Researcher: The target is a bacterial molybdopterin synthase sulfur carrier subunit, and the binder is a nanobody.

Target sequence: MKVTFRAFADLREIIGAREKDLSLPEGETVGGLLKGLCEAHSGLERKIFDAPGRIKPFIIVLKNGRSINSLQNLDTVIDEGDVIALFPPIAGG

Starting nanobody: EVQLVESGGGVVQPGGSLRLSCAASGFTFGDDIMYWYRQAAGIERELIAYILPDDTIRYVDSVKGRFTISRDNSENTMYLQMNSLRAEDTGLYYCARLSIRLALYSENEDDYHHWGQGTLVTVSS

Structure prediction before any mutation:
């Protein structure tokens, strides 16, 4: 299935792109997507996780504009054509 | 034009309460990420809380249990209820906005991230 991943702020530098088009297995979860991205991009895990399976408090993960906290968190299932967005905290200027 | 105007700051004794307001104009309020920041003298701004379009709320540990963020989308206004205030809560309090929609299309942060001018909170005996 095809999924769009979008990165913002400091995460664009780590990933090297504003967005990535990904081909994922059917039934893949947000947690699995993020694990795969962390394996592909050095330094990403430290930016988004406090511990295995625990996202930092001020990292915001959206599925189609909805926070995964209102869904099934990292167990949230991704569907064909979904947009997954990852926002780090934005420091004031 | 996007504008954020904070109000409700003032002088209060330790242990007191204040309620801050952030009045927004120039955008659809409920579709964006809204933040509260504060800045004590000589320090960089500190993010203290945020609220998402789905009403997900996060606080820093230093304000948990004392501060409550809320919003009224029909009035385009966000609030910060501050209870049990301490001297270390003194500072300039800012609201900020991040447009999820504009962030998808712009490479310039100034297009999708906006700040208010701030409202001063002083906690002193």
């Amino acid at each position: 299935m095809k999924v769009t991943f979008r990165a913002f702020a400091d995460l664009r530098e780590i990933i090297g792109a504003r967005e990535k088009d990904l081909s994922l297995p059917e039934g893949e979860t947000v947690g699995g997507l993020l694990k795969g991205l962390c394996e592909a991009h050095s330094g990403l895990e430290r930016k988004i996780f406090d511990a295995p399976g625990r996202i930092k408090p001020f990292i915001i993960v959206l599925k189609n504009g909805r926070s995964i906290n209102s869904l099934q968190n990292l167990d949230t299932v991704i569907d064909e054509g979904d947009v997954i967005a990852l926002f780090p905290p934005i420091a004031g200027g | 034009e996007v504008q954020l105007v904070e109000s409700g700051g003032g002088v209060v004794q330790p242990g007191g309460s204040l309620r801050l307001s952030c009045a927004a104009s120039g955008f659809t309020f409920g579709d964006d990420i809204m933040y509260w920041y504060r800045q004590a003298a000589g320090i960089e701004r500190e993010l203290i809380a945020y609220i998402l379009p789905d009403d997900t709320i996060r606080y820093v540990d230093s304000v948990k249990g004392r501060f409550t963020i809320s919003r009224d989308n029909s009035e385009n206004t966000m609030y910060l209820q501050m209870n049990s205030l301490r001297a270390e809560d003194t500072g300039l309090y800012y609201c900020a906005r991040l447009s999820i929609r504009l962030a998808l299309y712009s490479e310039n942060e100034d297009d999708y991230h906006h700040w208010g001018q701030g409202t001063l909170v002083t906690v002193s005996s």

What is the site like?

Modeller: It spans strands, loops and helical positions, mixes hydrophobic and polar side chains, and includes the target's C-terminal tail. All structures and outcomes here are computed, not measured. Numbering runs sequentially along each chain rather than by an antibody scheme. Each step is compared with the parent sequence, the best design so far. Initially that is the starting nanobody, which cannot be placed confidently on the target.

Researcher: What would you anticipate for binding from L102I, in CDR3?

Modeller: Essentially no predicted change. The isoleucine finds no lasting contact with the target, and the parent sequence stays as it is.

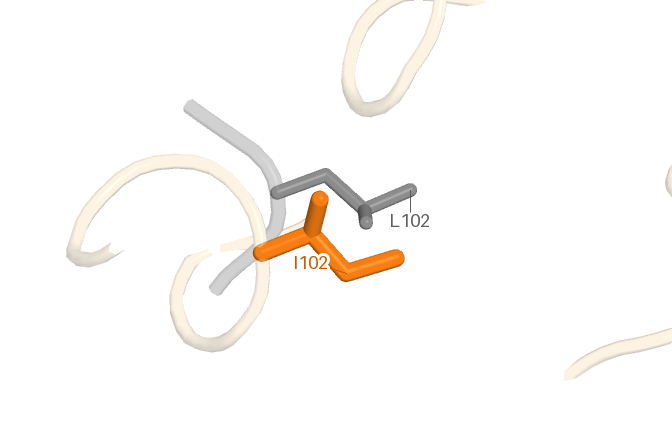
L102I, with the old side chain gray and the new one orange; target residues, blue in close-ups, are too distant to appear here. These views use one predicted model apiece and draw its polar contacts as dashes; the discussion ignores those that don't recur across predictions.

Researcher: Would E109D, also in CDR3, make a stronger or a weaker candidate?

Modeller: Stronger, the prediction suggests. A credible pose appears, with D109 forming salt bridges to target R12 and R18. Aspartate keeps glutamate's charge on a shorter, less flexible side chain, which may position it better between the arginines. E109D joins the parent sequence.

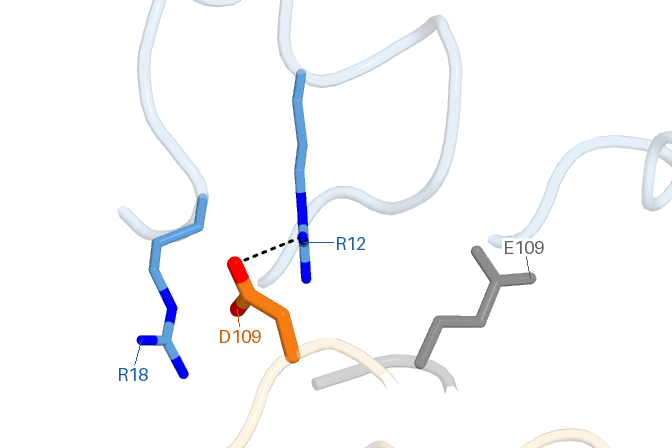
E109D beside target R12 and R18, with the old binder laid onto the new pose.

Researcher: Does predicted binding rise after Y35I+D54N?

Modeller: No, it falls. Y35 in CDR1 rests against target I60 and I90, and D54 in CDR2 against target S70; with both replaced, the pose becomes uncertain. Losing either the ring or the charge could be responsible.

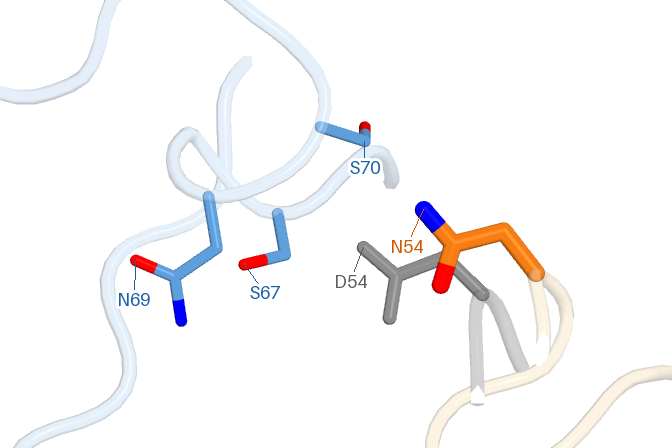
D54N near target S67, N69 and S70.

Researcher: Is Y35H+Y112F favourable or unfavourable?

Modeller: Unfavourable, as modelled, and again no reliable pose emerges. Histidine offers less hydrophobic surface to target I60 and I90, while phenylalanine removes the hydroxyl from a CDR3 ring lying against target F8. This pair and the previous one both replace binder Y35, which casts suspicion on that position without isolating it.

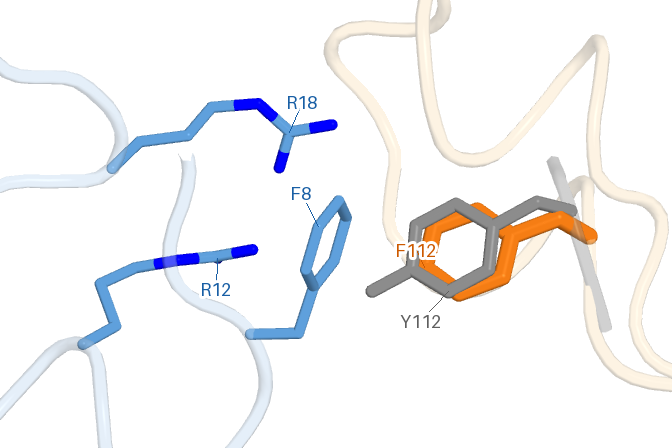
Y112F near target F8, R12 and R18.

Researcher: What do you expect from L104D+H113T, both in CDR3?

Modeller: A decline in predicted binding. L104 makes a backbone hydrogen bond to target R6 and leans on target N64 and A85. D104 instead forms a salt bridge with that arginine and a backbone hydrogen bond to target R18. T113, like the histidine, contacts target I90.

The pose shifts, gaining contacts with target F87 and S67 but losing others with target P57, S70 and L62. The new salt bridge apparently fails to offset the rearrangement.

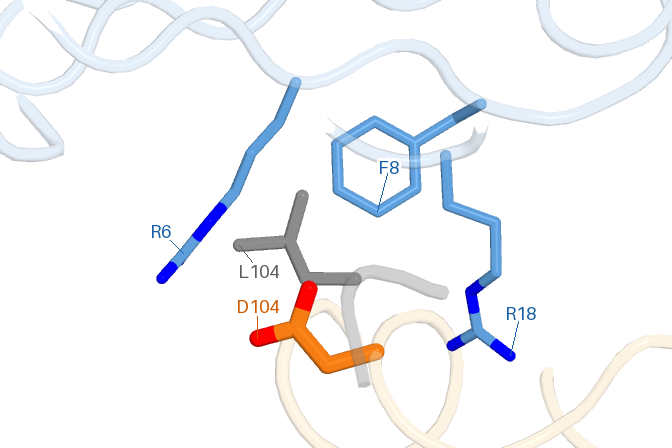
L104D with target R6, F8 and R18, the old binder overlaid on the new pose.

Researcher: Is Y50H+R58Q, in CDR2, a stronger or a weaker candidate?

Modeller: Stronger, by prediction. H50 gives up tyrosine's hydrogen bond to the backbone of target P57 but stays against target F58 and I60. Q58 keeps arginine's contact with target F58 and adds target P57. Smaller, uncharged side chains may suit this hydrophobic patch, though neither change can be credited alone. Both are carried forward.

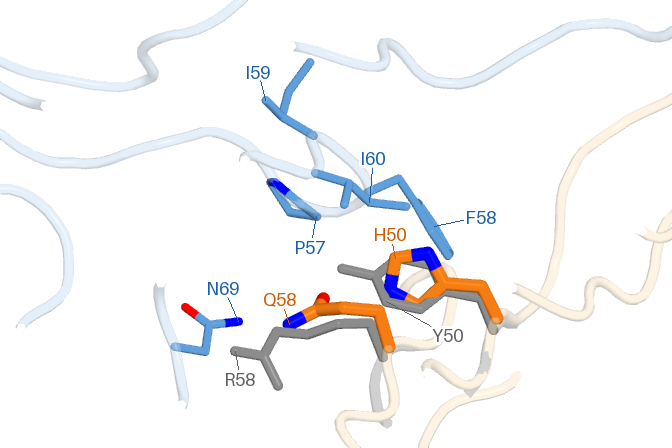
Y50H+R58Q with target P57, F58, I59, I60 and N69.

Researcher: Does T56I+H113L raise predicted binding?

Modeller: Yes, it rises. In CDR2, T56 only grazes target N69, whereas the larger isoleucine settles against it. L113 has less contact with target I90 than histidine does, and binder Q58 gains a hydrogen bond to the backbone of target F58. A closer CDR2 fit is plausible, but the effects cannot be separated. Both changes enter the parent sequence.

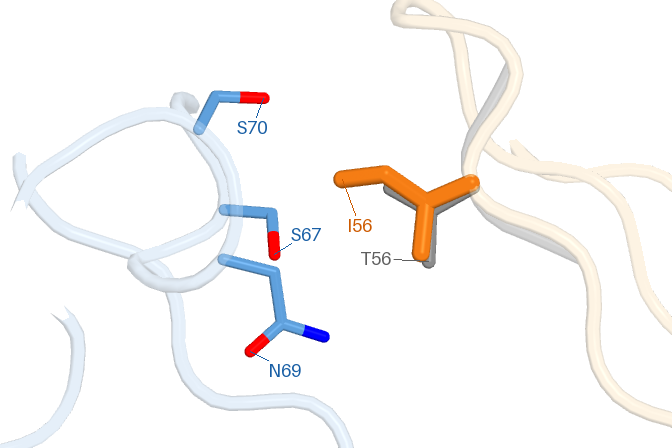
T56I beside target S67, N69 and S70.

Researcher: Would you call R101A+L102I favourable or unfavourable?

Modeller: Neither; it is predicted to be neutral. These CDR3 positions have no persistent target contact before or after, which probably explains it. The pair is not kept.

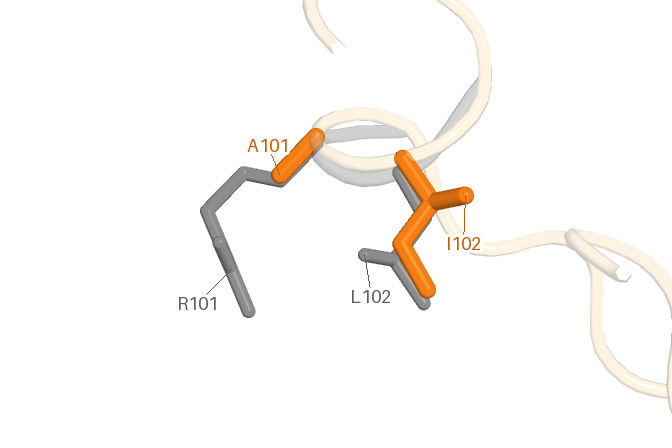
R101A+L102I, with no target residue near enough to draw.

Researcher: What outcome would you anticipate for H50Y+E107P?

Modeller: A decline in computed binding. Y50 regains its hydrogen bond to the backbone of target P57, while binder Q58 loses its own to target F58. In CDR3, E107 has a backbone hydrogen bond to target R18, which proline only brushes. Proline restricts the backbone and lacks an amide hydrogen, so it may fit poorly, though either change could be responsible. New CDR3 packing against target N64 and V83 does not appear to compensate.

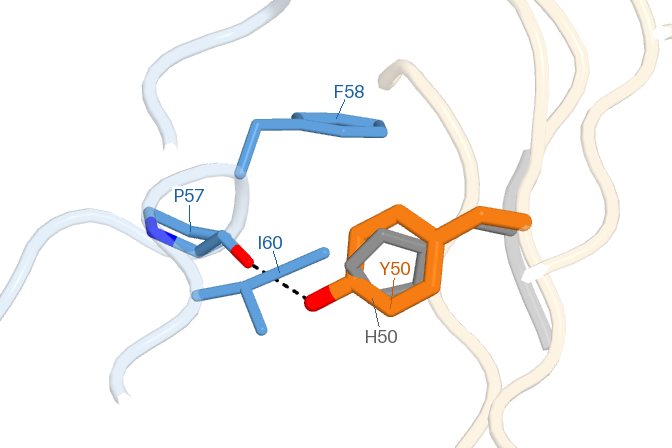
H50Y with target P57, F58 and I60.

Researcher: Would D54E be stronger or weaker?

Modeller: Neither; the prediction makes it equivalent. D54 has a salt bridge with target R66 and a hydrogen bond to target S70, while the longer glutamate keeps only the packing against that serine. Those polar contacts therefore seem dispensable, although the parent sequence retains D54.

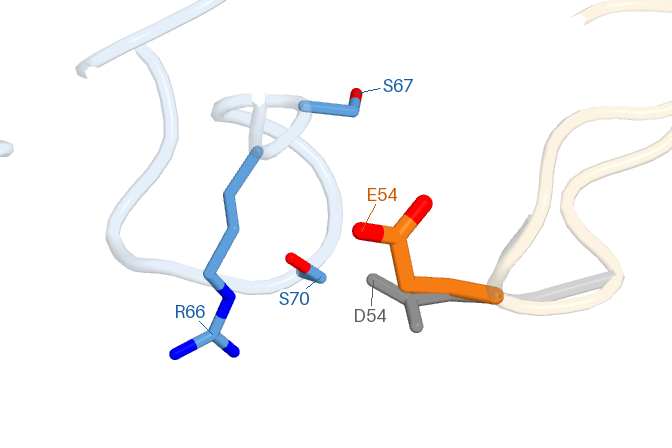
D54E near target R66, S67 and S70.

Researcher: Does modelled binding go up with Q58V+L113F?

Modeller: No, it stays flat. Valine loses glutamine's hydrogen bond but sits against target P57 and F58. F113 makes fuller contact with target I90, while binder Y37 loses its packing there. These trades may cancel, and neither change is kept.

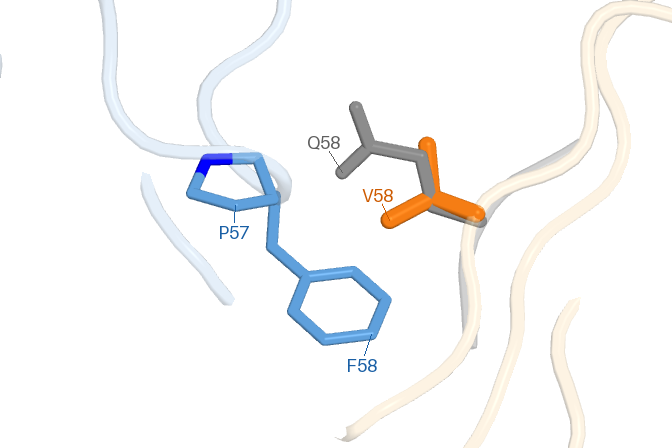
Q58V beside target P57 and F58.

Researcher: Is L104R favourable or unfavourable?

Modeller: Unfavourable, according to the prediction. Leucine's backbone hydrogen bond to target R6 gives way to an arginine pressed against that residue, positive charge beside positive charge. Binder A103 also loses its backbone hydrogen bond there. Binder Y112 comes off target F8, and binder L98 replaces Y37 in packing against target I90. Repulsion may be unsettling CDR3.

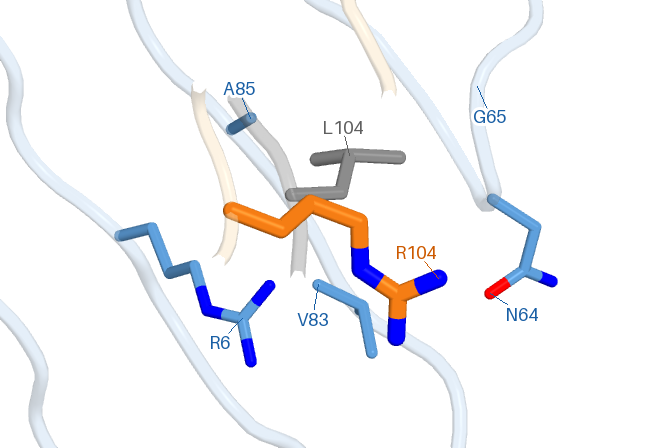
L104R among target R6, N64, G65, V83 and A85.

Researcher: What would you expect of H50Y+L113V?

Modeller: A large decline in predicted binding. Y50 again bonds to the backbone of target P57, and binder Q58 again loses its hydrogen bond. V113 meets target I90 more fully than leucine does, and binder Y35 gains contact there too. These modest differences do not explain so large a drop.

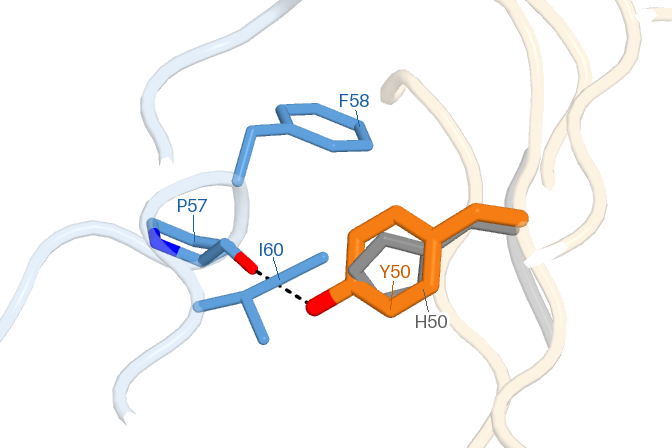
H50Y beside target P57, F58 and I60.

Researcher: Does S106I+Y112E, in CDR3, make a stronger or a weaker candidate?

Modeller: Neither; as computed, it seems equivalent. S106 only skims target R6, while isoleucine lies against both R6 and E19 of the target. E112 loses the ring's contact with target F8. Binder Y37 also loses its packing with target I90, and binder D54 its contacts with target S70. Gains may balance losses, and the parent sequence stands.

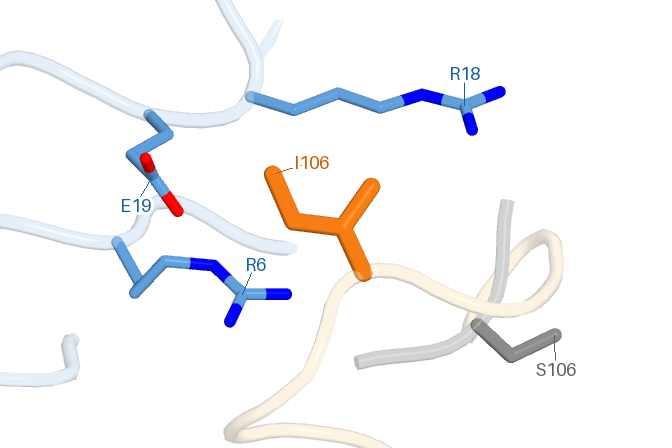
S106I with target R6, R18 and E19, the old binder superimposed on the new pose.

Researcher: Does predicted binding rise after H50Y+Y59E?

Modeller: No, it falls. Binder position 59, in CDR2, hardly reaches target F58 with either side chain. Y50 once more gains its hydrogen bond as binder Q58 loses one. The recurring decline points toward the tyrosine at 50, though it always comes with another change.

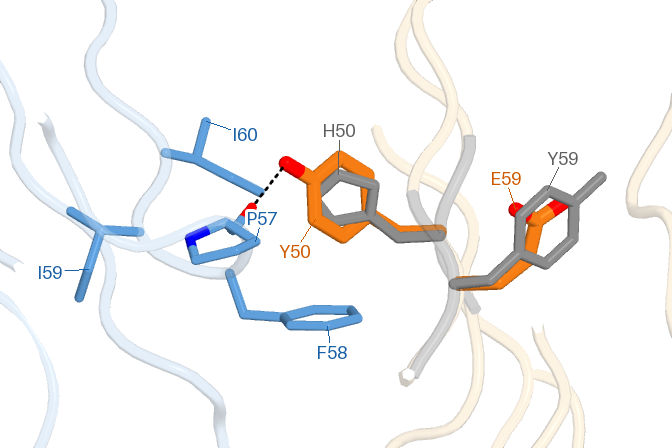
H50Y+Y59E with target P57, F58, I59 and I60.

Researcher: Is I56N favourable or unfavourable?

Modeller: Neither; it looks neutral in the prediction. Asparagine preserves the packing against target N69 and adds a hydrogen bond to it. Binder D54 switches its hydrogen bond to the backbone of target S70, and binder Q58 loses its bond to target F58. That loss is tolerated here, so it probably cannot explain the H50Y results alone. I56 stays.

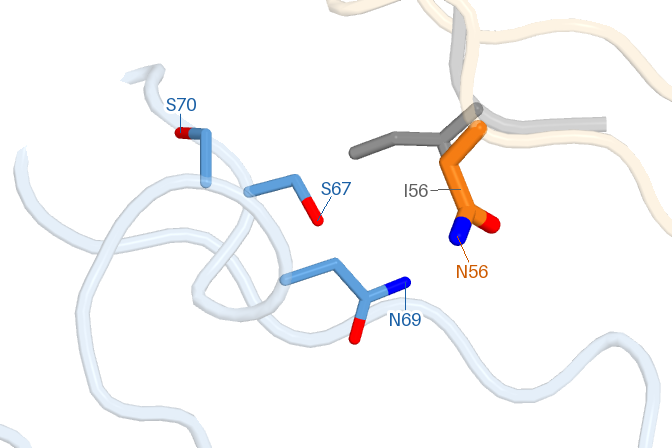
I56N near target S67, N69 and S70.

Researcher: What would you anticipate from Q58W+D109E?

Modeller: A large decline in modelled binding. E109 has no stable target contact, so the salt bridges to target R12 and R18 disappear. W58 lies against target P57 and F58 without glutamine's hydrogen bond, and binder L47 loses contact with target F58. Given the earlier effect of E109D alone, the reversal probably contributes, but tryptophan's bulk may too.

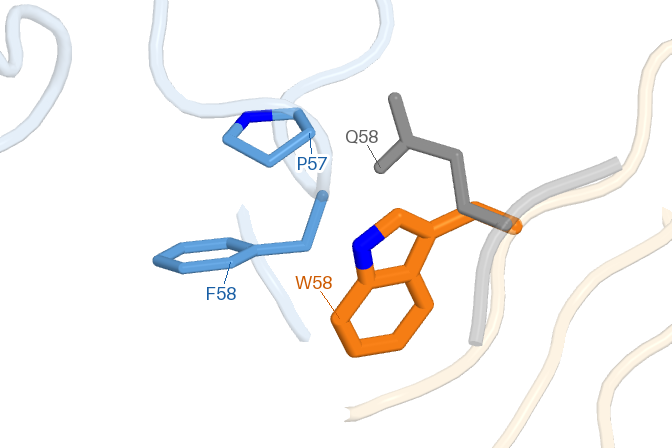
Q58W beside target P57 and F58.

Researcher: Which design is best overall?

Modeller: The one carrying Y50H+T56I+R58Q+E109D+H113L. It is predicted to be a far better candidate than the start, with moderate confidence in its interface.

Final sequence: EVQLVESGGGVVQPGGSLRLSCAASGFTFGDDIMYWYRQAAGIERELIAHILPDDIIQYVDSVKGRFTISRDNSENTMYLQMNSLRAEDTGLYYCARLSIRLALYSENDDDYLHWGQGTLVTVSS

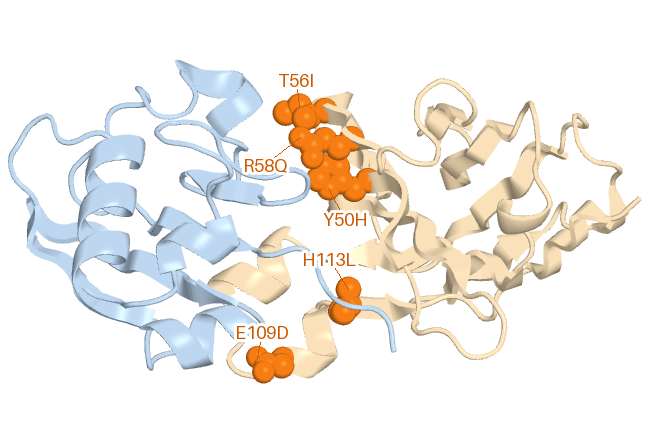
The whole final complex, with the target pale blue, the binder pale orange and the side chains that differ from the start as orange spheres.

Researcher: What does this target want from a binder?

Modeller: The predictions most clearly favour aspartate at binder 109, pairing with target R12 and R18; the longer glutamate does not substitute. CDR3 also makes backbone hydrogen bonds from A103 and L104 to target R6, and from E107 to target R18. Leucine fares better at 104 than either charged replacement, although only arginine appears alone.

In CDR2, they favour histidine at 50 against target F58 and I60, a moderately sized, uncharged residue such as glutamine or valine at 58, and isoleucine or asparagine at 56 against target N69. Binder 54 accepts either acidic residue.

Hydrophobic contacts fill out the modelled interface: binder I33 and L52 meet target I60, binder L98 meets target F87, and binder I100 meets target L62. The nanobody's framework residues Y37, R45, L47 and W115 gather around the target's tail.

The predictions argue against lengthening binder 109 or putting charge at 104. More tentatively, because the evidence comes from paired changes, they disfavour replacing binder Y35 or introducing tyrosine at 50, tryptophan at 58 or proline at 107.